The site addressed here, on an ArsR/SmtB family transcription factor from Halobacteria, is crowded with charge. Acidic and basic side chains lie close together across its helices, strands and loops, so a binder group that complements one residue risks repelling the next.

Target sequence: MADVDLATVVALLDDEHTRSILTATSDQPLSANELSEHCEVSTSSIYRRLDRLTDADLVGERTRPRSDGHHERVYVSRLHRFEVTIADGELRWDLDRERDSDDVADQLTRLWGKF

Starting antibody Fv: VH: QVQLTESGPGLVAPSQSLSITCTVSGFSIRFKSMHWVRQPPGKGLEWLVVIDYNGQAAYNSALKSRLSISKDNSKSQVFLKMNSLQTDDTAMYYCARGISNSYWGQGTTLTVSS VL: DIELTQSPATLSVTPGDSVSLSCRASQSVDIVVHWYQQKSHESPRLLIKYTSELLSGIPSRFSGSGSGTDFTLSINSVETEDFGMYFCQQDTYFPVTFGGGTKLEIK

Computed backbone of the complex, before any changes:
């Protein structure tokens, strides 16, 4: 059962920059500054969108080491497929957020590591 | 309805280890970053650790040799372990879901005393 | 680690006064500074995220500004329920850090 409603997903996907964030972060983990450069919008604009995306589980947060020894927050798209079907007078929808092959590999590694 | 509930031992002797559990309802922790923050009595907030959705962690630099974090997505639980407790580890311990939504538990008190 | 220095440590005011609380970061944190209020015997409550975004249900007398290293929480016309502790937090880089707090108290 999805933790997000249809109206929220549609509103997020209707936004041009939100779609750009999702596509760019599906290719590689990116920081908010990298996304600001990619989308050519302010960092403030990026954080507002990331806030909604992480709340909806469409983007996951990771940590990435920096050269100065600190870690930074980076983002990875969780959205693989969004499907809407209209049949028998009903609207049905499905949101596939388990497409991340790194996530599947990480789950298997953790199970293995715990044995 | 989102709820985070911390549970721990309450009173522990110095040099022993702490285990605190955060039990979550109302959302899946699978795709969320989860944090631990503490507050000594009458003092400020001190961030301890985060675990990201992949199970990777980043720690408070001063405490990282004594801290570990793990989670069980199927049980909706996040675990904090702290070794070599001292009296100045006495604090309220909170779990929190990522800062963007500001969900904090009510906290559980740890007192380290002989 | 990024240090957040809050000033002043204590701010004594009369209800109706307008105040500004400062948070200075030891290095740039862009705009990822959040502000919390904590009243006696309560958990922290998030007031403002990302420097200036007021959370739903927080009175409009609260506002935030700043960027880079210098951040300010402003309260226009302090009310009696506003007294308590205020903490800033940076969330750009790990480890996440909090300021030491500013106590807002009645004069």
């Amino acid at each position: 059962m999805a933790d997000v409603d249809l109206a929220t997903v549609v509103a997020l996907l209707d936004d041009e920059h939100t779609r750009s964030i999702l596509t760019a972060t599906s290719d590689q983990p990116l920081s908010a500054n990298e996304l600001s450069e990619h989308c050519e919008v302010s960092t403030s604009s990026i954080y507002r969108r990331l806030d909604r995306l992480t709340d909806a589980d469409l983007v996951g947060e990771r940590t990435r080491p920096r050269s100065d020894g600190h870690h930074e927050r980076v983002y990875v798209s969780r959205l693989h497929r969004f499907e809407v079907t209209i049949a028998d007078g009903e609207l049905r929808w499905d949101l596939d957020r388990e497409r991340d092959s790194d996530d599947v590999a990480d789950q298997l590694t953790r199970l293995w590591g715990k044995f | 309805q989102v709820q985070l509930t911390e549970s721990g031992p309450g009173l522990v002797a110095p040099s022993q280890s702490l285990s605190i559990t955060c039990t979550v309802s109302g959302f899946s922790i699978r795709f969320k970053s989860m944090h631990w923050v503490r507050q000594p009595p009458g003092k400020g907030l001190e961030w301890l650790v985060v675990i990201d959705y992949n199970g990777q962690a980043a720690y408070n630099s001063a405490l990282k040799s004594r801290l570990s974090i793990s989670k069980d997505n199927s049980k909706s639980q996040v675990f904090l372990k702290m070794n070599s407790l001292q009296t100045d580890d006495t604090a309220m311990y909170y779990c929190a879901r990522g800062i963007s939504n500001s969900y904090w538990g009510q906290g559980t008190t740890l007192t380290v005393s002989s | 680690d990024i240090e957040l220095t809050q000033s002043p440590a204590t701010l004594s005011v009369t209800p109706g006064d307008s105040v500004s609380l400062s948070c200075r970061a030891s290095q740039s944190v862009d705009i990822v500074v959040h502000w919390y209020q904590q009243k006696s015997h309560e958990s922290p409550r998030l007031l403002i995220k990302y420097t200036s975004e007021l959370l739903s249900g927080i009175p409009s007398r609260f506002s935030g500004s700043g960027s880079g290293t210098d951040f300010t929480l402003s309260i226009n016309s302090v009310e009696t329920e506003d007294f308590g502790m205020y903490f800033c937090q940076q969330d750009t880089y790990f480890p996440v850090t909090f300021g030491g707090g500013t106590k807002l108290e009645i004069k």

Numbering runs sequentially along each chain. Binder residues are marked VH or VL, and unmarked residues belong to the target. All structures and effects come from computational prediction, and none has been confirmed by experiment. Each step was made on, and compared with, the best design so far.

## Step 1: VH F31L

VH F31L, in CDR-H1, was predicted to be advantageous and was carried forward. Leucine kept the phenylalanine's packing against D57 and R78 and added a main-chain hydrogen bond to the backbone of E61. VH K32 also settled against T54, and VH S33 against E61. The smaller side chain may have let the loop sit closer to the target's strand.

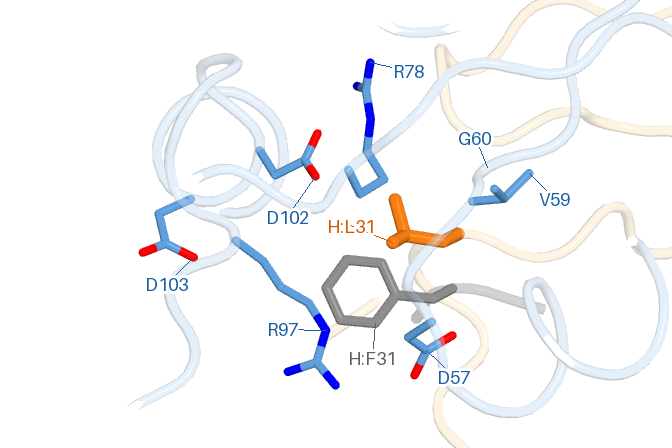
VH F31L near target D57, G60 and R78, with the old side chain in gray, the new one in orange and target residues in blue. Dashes in these pictures mark polar contacts in a single prediction; the text goes by what most predictions agree on, which may be fewer bonds.

## Step 2: VH S33D

VH S33D was predicted to be severely damaging and was dropped. The CDR-H1 serine had rested against E61 and hydrogen-bonded to it. With aspartate, no reliable binding pose emerged, so its contacts could not be read. Repulsion between neighboring carboxylates is a plausible cause.

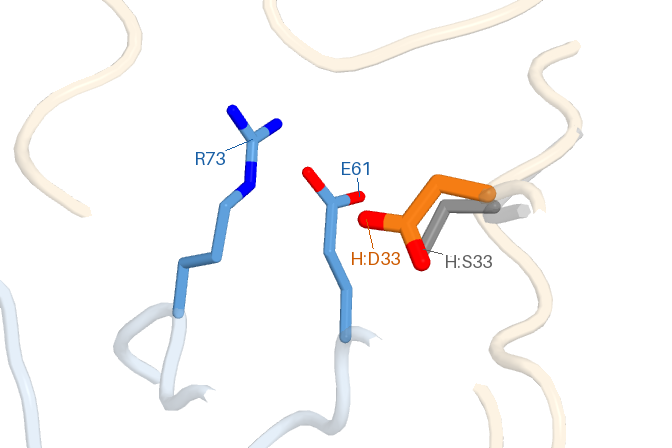
VH S33D with target E61 and R73.

## Step 3: VL V32Y

VL V32Y was expected to hurt and was not kept. Valine in CDR-L1 had packed against Y47, and tyrosine reached both Y47 and T43. However, VL D30 lost its hydrogen bond to T43, and VL I31 came away from S44 and Y47. Despite small gains elsewhere, the ring seemed too bulky for the loop to lie against this helix.

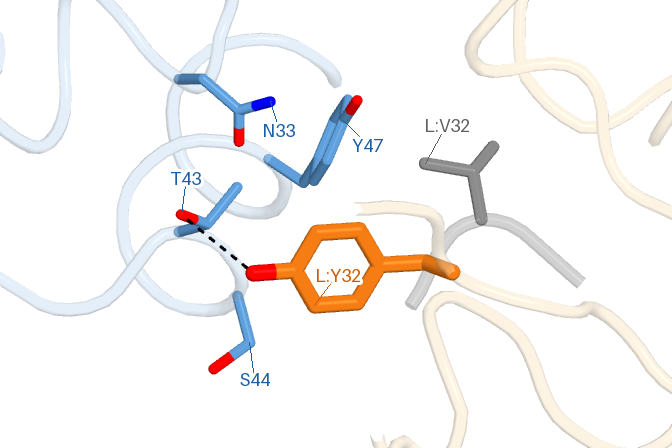
VL V32Y beside target T43, S44 and Y47.

## Step 4: VH Y53D

VH Y53D was predicted to stabilize the complex and joined VH F31L in the best design so far. Like the tyrosine, this CDR-H2 aspartate lay along G60, E61 and R62, but it also formed salt bridges with R62 and R78 and a backbone hydrogen bond with E61. The main chain of VH S33 bonded to E61 too. A short acid apparently suited the arginines while letting the backbones meet.

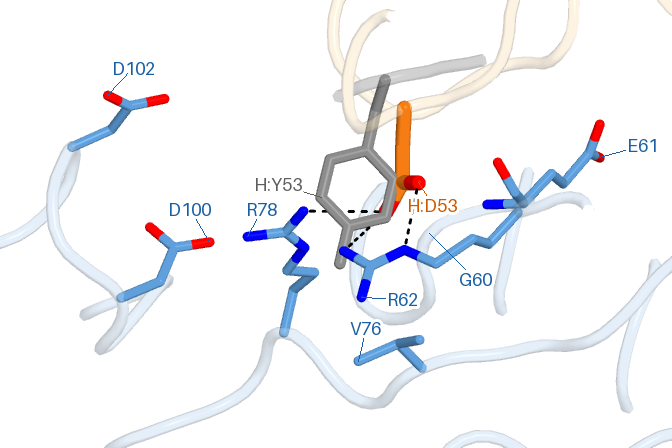
VH Y53D among target G60, E61, R62 and R78.

## Step 5: VH D53G with VL Y50S, E53L and F94G

Together, VH D53G, VL Y50S, VL E53L and VL F94G were predicted to destabilize the complex greatly, and all were discarded. VH G53 gave up the salt bridges to R62 and R78. VL S50 only grazed Y47, where tyrosine had packed on Y47 and D51 and hydrogen-bonded to the latter. VL G94 retained a backbone bond with H71 but lost the ring's packing from T63 to H71, E72 and R73. VL L53 removed an acid near D51 and contacted R48. Stripping several interface side chains probably outweighed that change, though no mutation could be blamed individually.

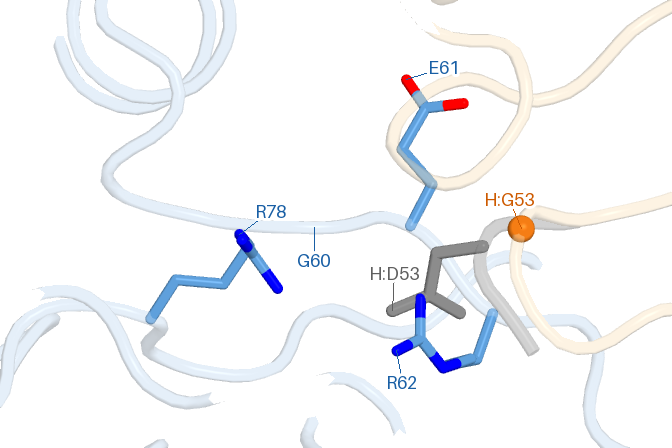
VH D53G with target G60, E61, R62 and R78.

## Step 6: VL Y93W

VL Y93W was predicted to be tolerated, without enough benefit to be kept. Tryptophan preserved the tyrosine's packing on R66 and extended to E72. This CDR-L3 position evidently had room for a larger ring but gained little from it.

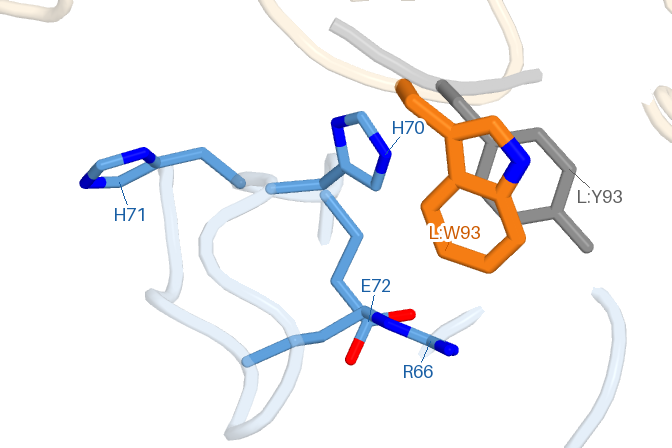
VL Y93W near target R66 and E72.

## Step 7: VH F27E

VH F27E was predicted to be damaging and was set aside. The CDR-H1 phenylalanine had merely brushed A2, and glutamate made no lasting contact. Yet the backbones of VH L31 and VH S33 lost their bonds to E61, and VH D53 no longer packed on it. Phenylalanine here often supports the fold of CDR-H1, so the effect may have been indirect.

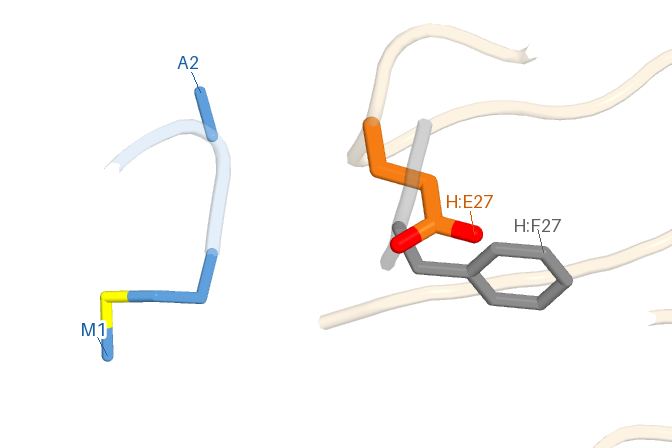
VH F27E near target M1 and A2.

## Step 8: VH R30G

VH R30G was expected to hurt, and the CDR-H1 arginine stayed. It had packed on M1 while lying near the like-charged R78, which glycine scarcely reached. The pose shifted, and the bonds from the main chain of VH L31 and VH S33 to E61 disappeared. Added loop flexibility may have cost more than relieving the repulsion gained.

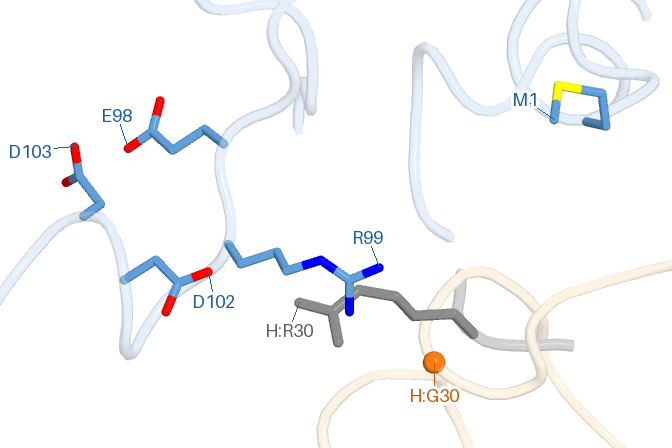
VH R30G with target M1, E98, D102 and D103.

## Step 9: VH S28Y

VH S28Y was predicted to destabilize the complex and was rejected. Serine had lightly touched M1, A2 and D57, whereas tyrosine skimmed only M1. Those marginal contacts explained little. Again, though, CDR-H1 lost its backbone bonds to E61, and VH D52 lost its bond to the backbone of T63, suggesting a disturbed fit along the strand.

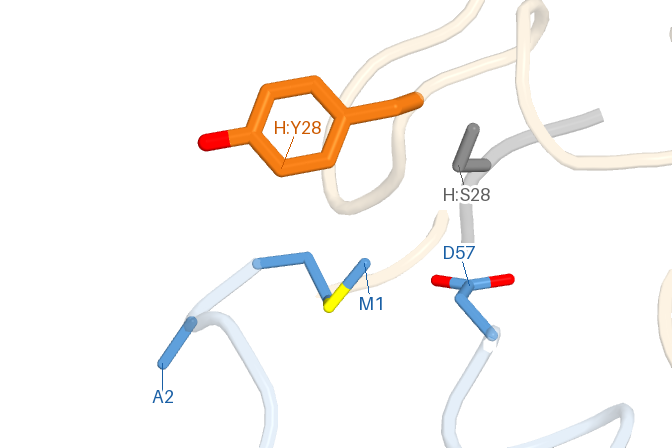
VH S28Y near target M1, A2 and D57.

## Step 10: VH Q56G, G98R and I99S with VL F94Y

The combination of VH Q56G, VH G98R, VH I99S and VL F94Y was predicted to be advantageous, and all four entered the best design so far. In CDR-H3, VH R98 formed a salt bridge with D51 where glycine had made no stable contact, although it also approached the like-charged R73. VH S99 hydrogen-bonded to D55, whereas isoleucine had only grazed R73. VL Y94 kept the aromatic packing on T63, H71, E72 and R73 and added a hydrogen bond to R73. VH G56 did little more than brush T63.

Other partners changed too. VH R97 left D55 for E61 and T54, VL K49 released D51, and VL E53 paired with R48. Better matching of polar groups may explain the gain, but it could not be assigned to one mutation.

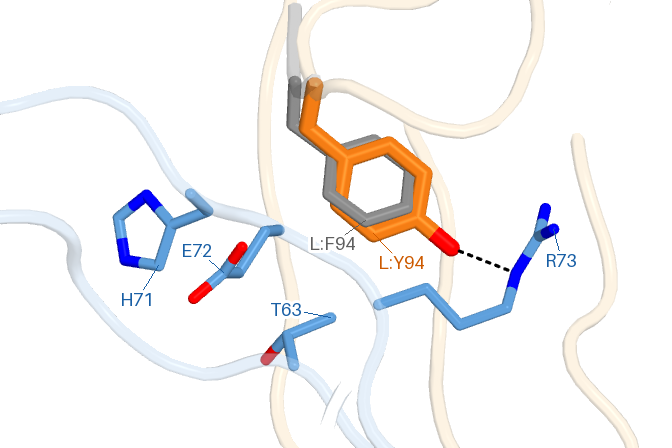
VL F94Y against target T63, H71, E72 and R73.

## Step 11: VL D91S

VL D91S was expected to hurt and was not adopted. Both residues at this CDR-L3 position bonded to R73 through their backbone, so the direct contact did not explain the result. Elsewhere, VH D53 stopped packing on R62. The acid may have helped offset the positive charge around R73, with which it had formed a salt bridge in the starting design.

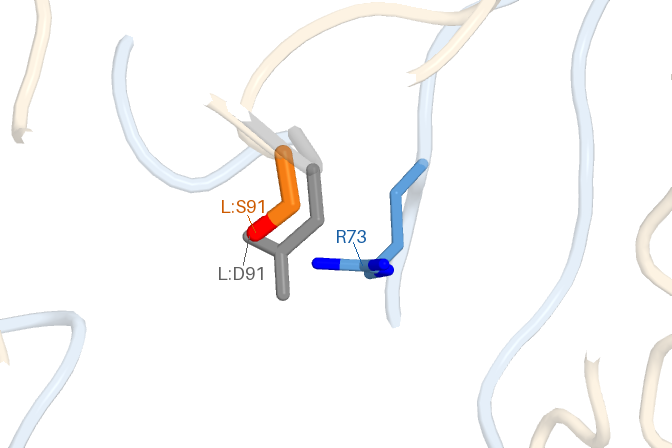
VL D91S beside target R73.

## Step 12: VL V32P

VL V32P was predicted to make little difference, so valine remained. Proline packed on Y47 just as valine had. Around it, VL K49 replaced VH R98 as the partner of D51, and VL D30 let go of T43. Taken with step 3, this suggested that a compact nonpolar residue was sufficient here.

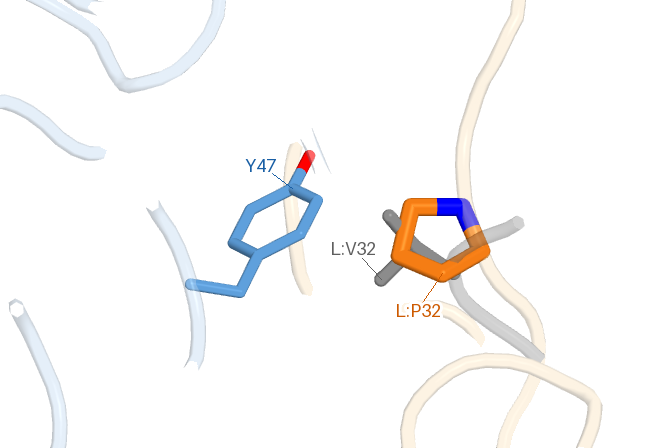
VL V32P against target Y47.

## Step 13: VH S33G

VH S33G was predicted to be tolerated but was not retained. Glycine gave up the serine's side-chain hydrogen bond and packing with E61 while preserving the backbone bond. The hydroxyl therefore seemed dispensable, and the result of step 2 more likely reflected the added charge or bulk than the loss of serine.

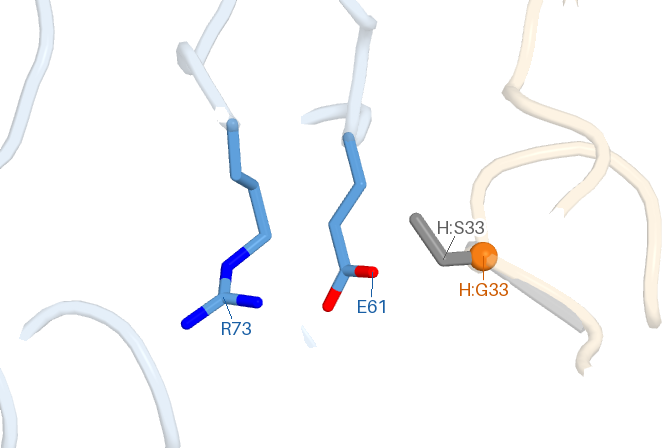
VH S33G with target E61 and R73.

## Step 14: VL D30E

VL D30E was expected neither to help nor to hurt, and was left out. Aspartate had hydrogen-bonded to T43, while the longer glutamate only skimmed T43 and N33. That bond appeared to matter little, although a renewed salt bridge from VL K49 to D51 may have compensated.

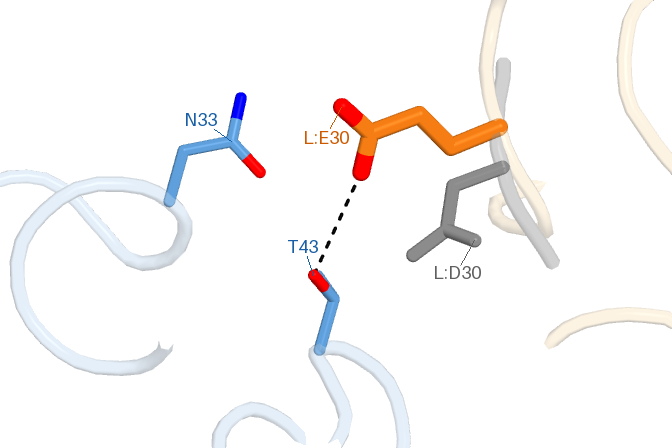
VL D30E near target N33 and T43.

## Step 15: VL D30P

VL D30P was predicted to be neutral and was not carried forward. Proline exchanged the T43 bond for packing and a backbone hydrogen bond with N33. VL T92 gained a main-chain bond with R73 as VL Y94 lost its hydrogen bond there, and D51 again passed from VH R98 to VL K49. These trades seemed to cancel, consistent with a permissive position.

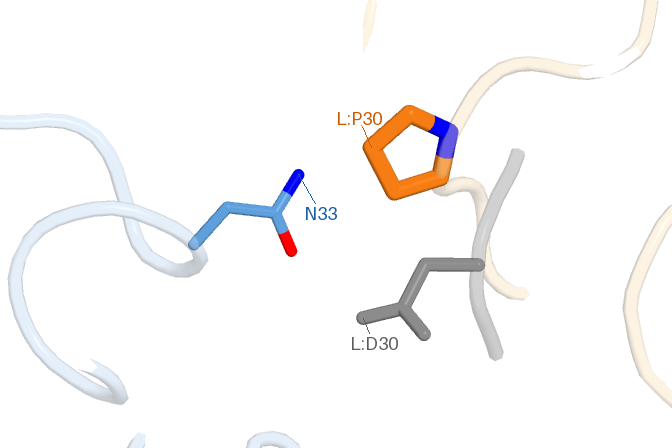
VL D30P beside target N33, with the old binder laid onto the new pose.

## Step 16: VH D53P

VH D53P was predicted to be damaging, and aspartate stayed. Proline packed only on E61, losing the salt bridges to R62 and R78 and the backbone bond with E61. The backbone bonds from VH L31 and VH S33 went as well. Proline has neither a charge nor an amide hydrogen, which probably made it a poor match for both the arginines and the strand.

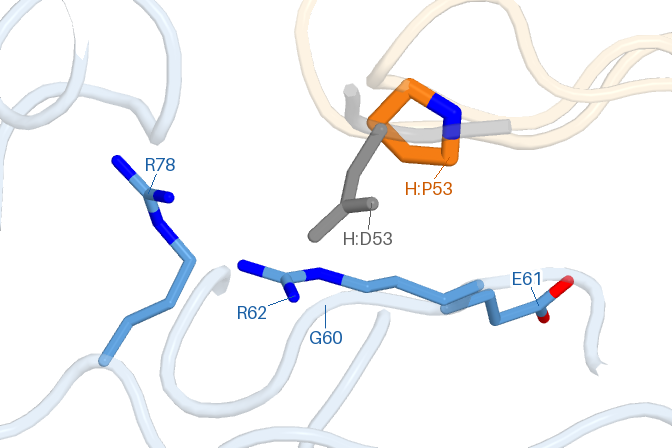
VH D53P with target G60, E61, R62 and R78.

## Step 17: VH A57D and S99K with VL D91N and Y94L

VH A57D, VH S99K, VL D91N and VL Y94L were together predicted to be strongly damaging, and none was kept. VH D57 made no sustained contact, where alanine had brushed T63. VH K99 traded the hydrogen bond with D55 for a salt bridge with D51 and packing on T54. VL N91 added a hydrogen bond to R73 but removed the negative charge. VL L94 still packed on T63 and H71, but lost E72, R73 and the backbone bond with H71. The missing ring and acid were plausible contributors, though their effects were not separated.

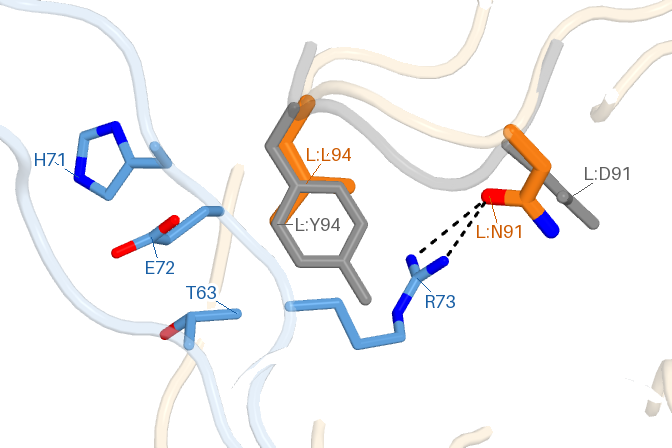
VL Y94L and VL D91N with target T63, H71, E72 and R73.

## The resulting design

The best design overall came from step 10 and carried VH F31L, Y53D, Q56G, G98R and I99S with VL F94Y. It was predicted to be far more favorable than the starting antibody, with a confidently modelled interface.

Final sequence: VH: QVQLTESGPGLVAPSQSLSITCTVSGFSIRLKSMHWVRQPPGKGLEWLVVIDDNGGAAYNSALKSRLSISKDNSKSQVFLKMNSLQTDDTAMYYCARRSSNSYWGQGTTLTVSS VL: DIELTQSPATLSVTPGDSVSLSCRASQSVDIVVHWYQQKSHESPRLLIKYTSELLSGIPSRFSGSGSGTDFTLSINSVETEDFGMYFCQQDTYYPVTFGGGTKLEIK

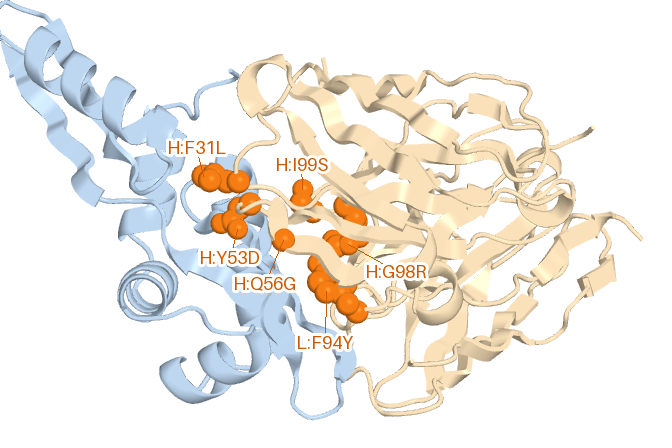
The whole final complex, with the target in pale blue, the binder in pale orange and side chains that differ from the start as orange spheres.

## What this target wants from a binder

The predictions favored a close backbone fit around E61, made by VH L31, VH S33 and VH D53. They preferred leucine to phenylalanine at VH 31, a small uncharged residue at VH 33, and aspartate at VH 53 to meet R62 and R78. Nearby, they favored keeping VH F27, VH S28 and VH R30, the last of which paired with D100 and D103 in the final model.

On the helix, the preferred design offered VH R98 to D51, VH S99 to D55, and VL Y50 and a compact VL 32 to Y47. Near R73, it kept an acid at VL 91 and an aromatic ring at VL 94. Support for VH 98, VH 99, VL 50 and VL 94 came only from combined mutations. VL 30 and VL 93 accepted the substitutions tried.

The predictions argued against an acid at VH 33, proline at VH 53, a large ring at VL 32, and changes that loosened the hold of CDR-H1 on the strand, even at positions that hardly contacted the target.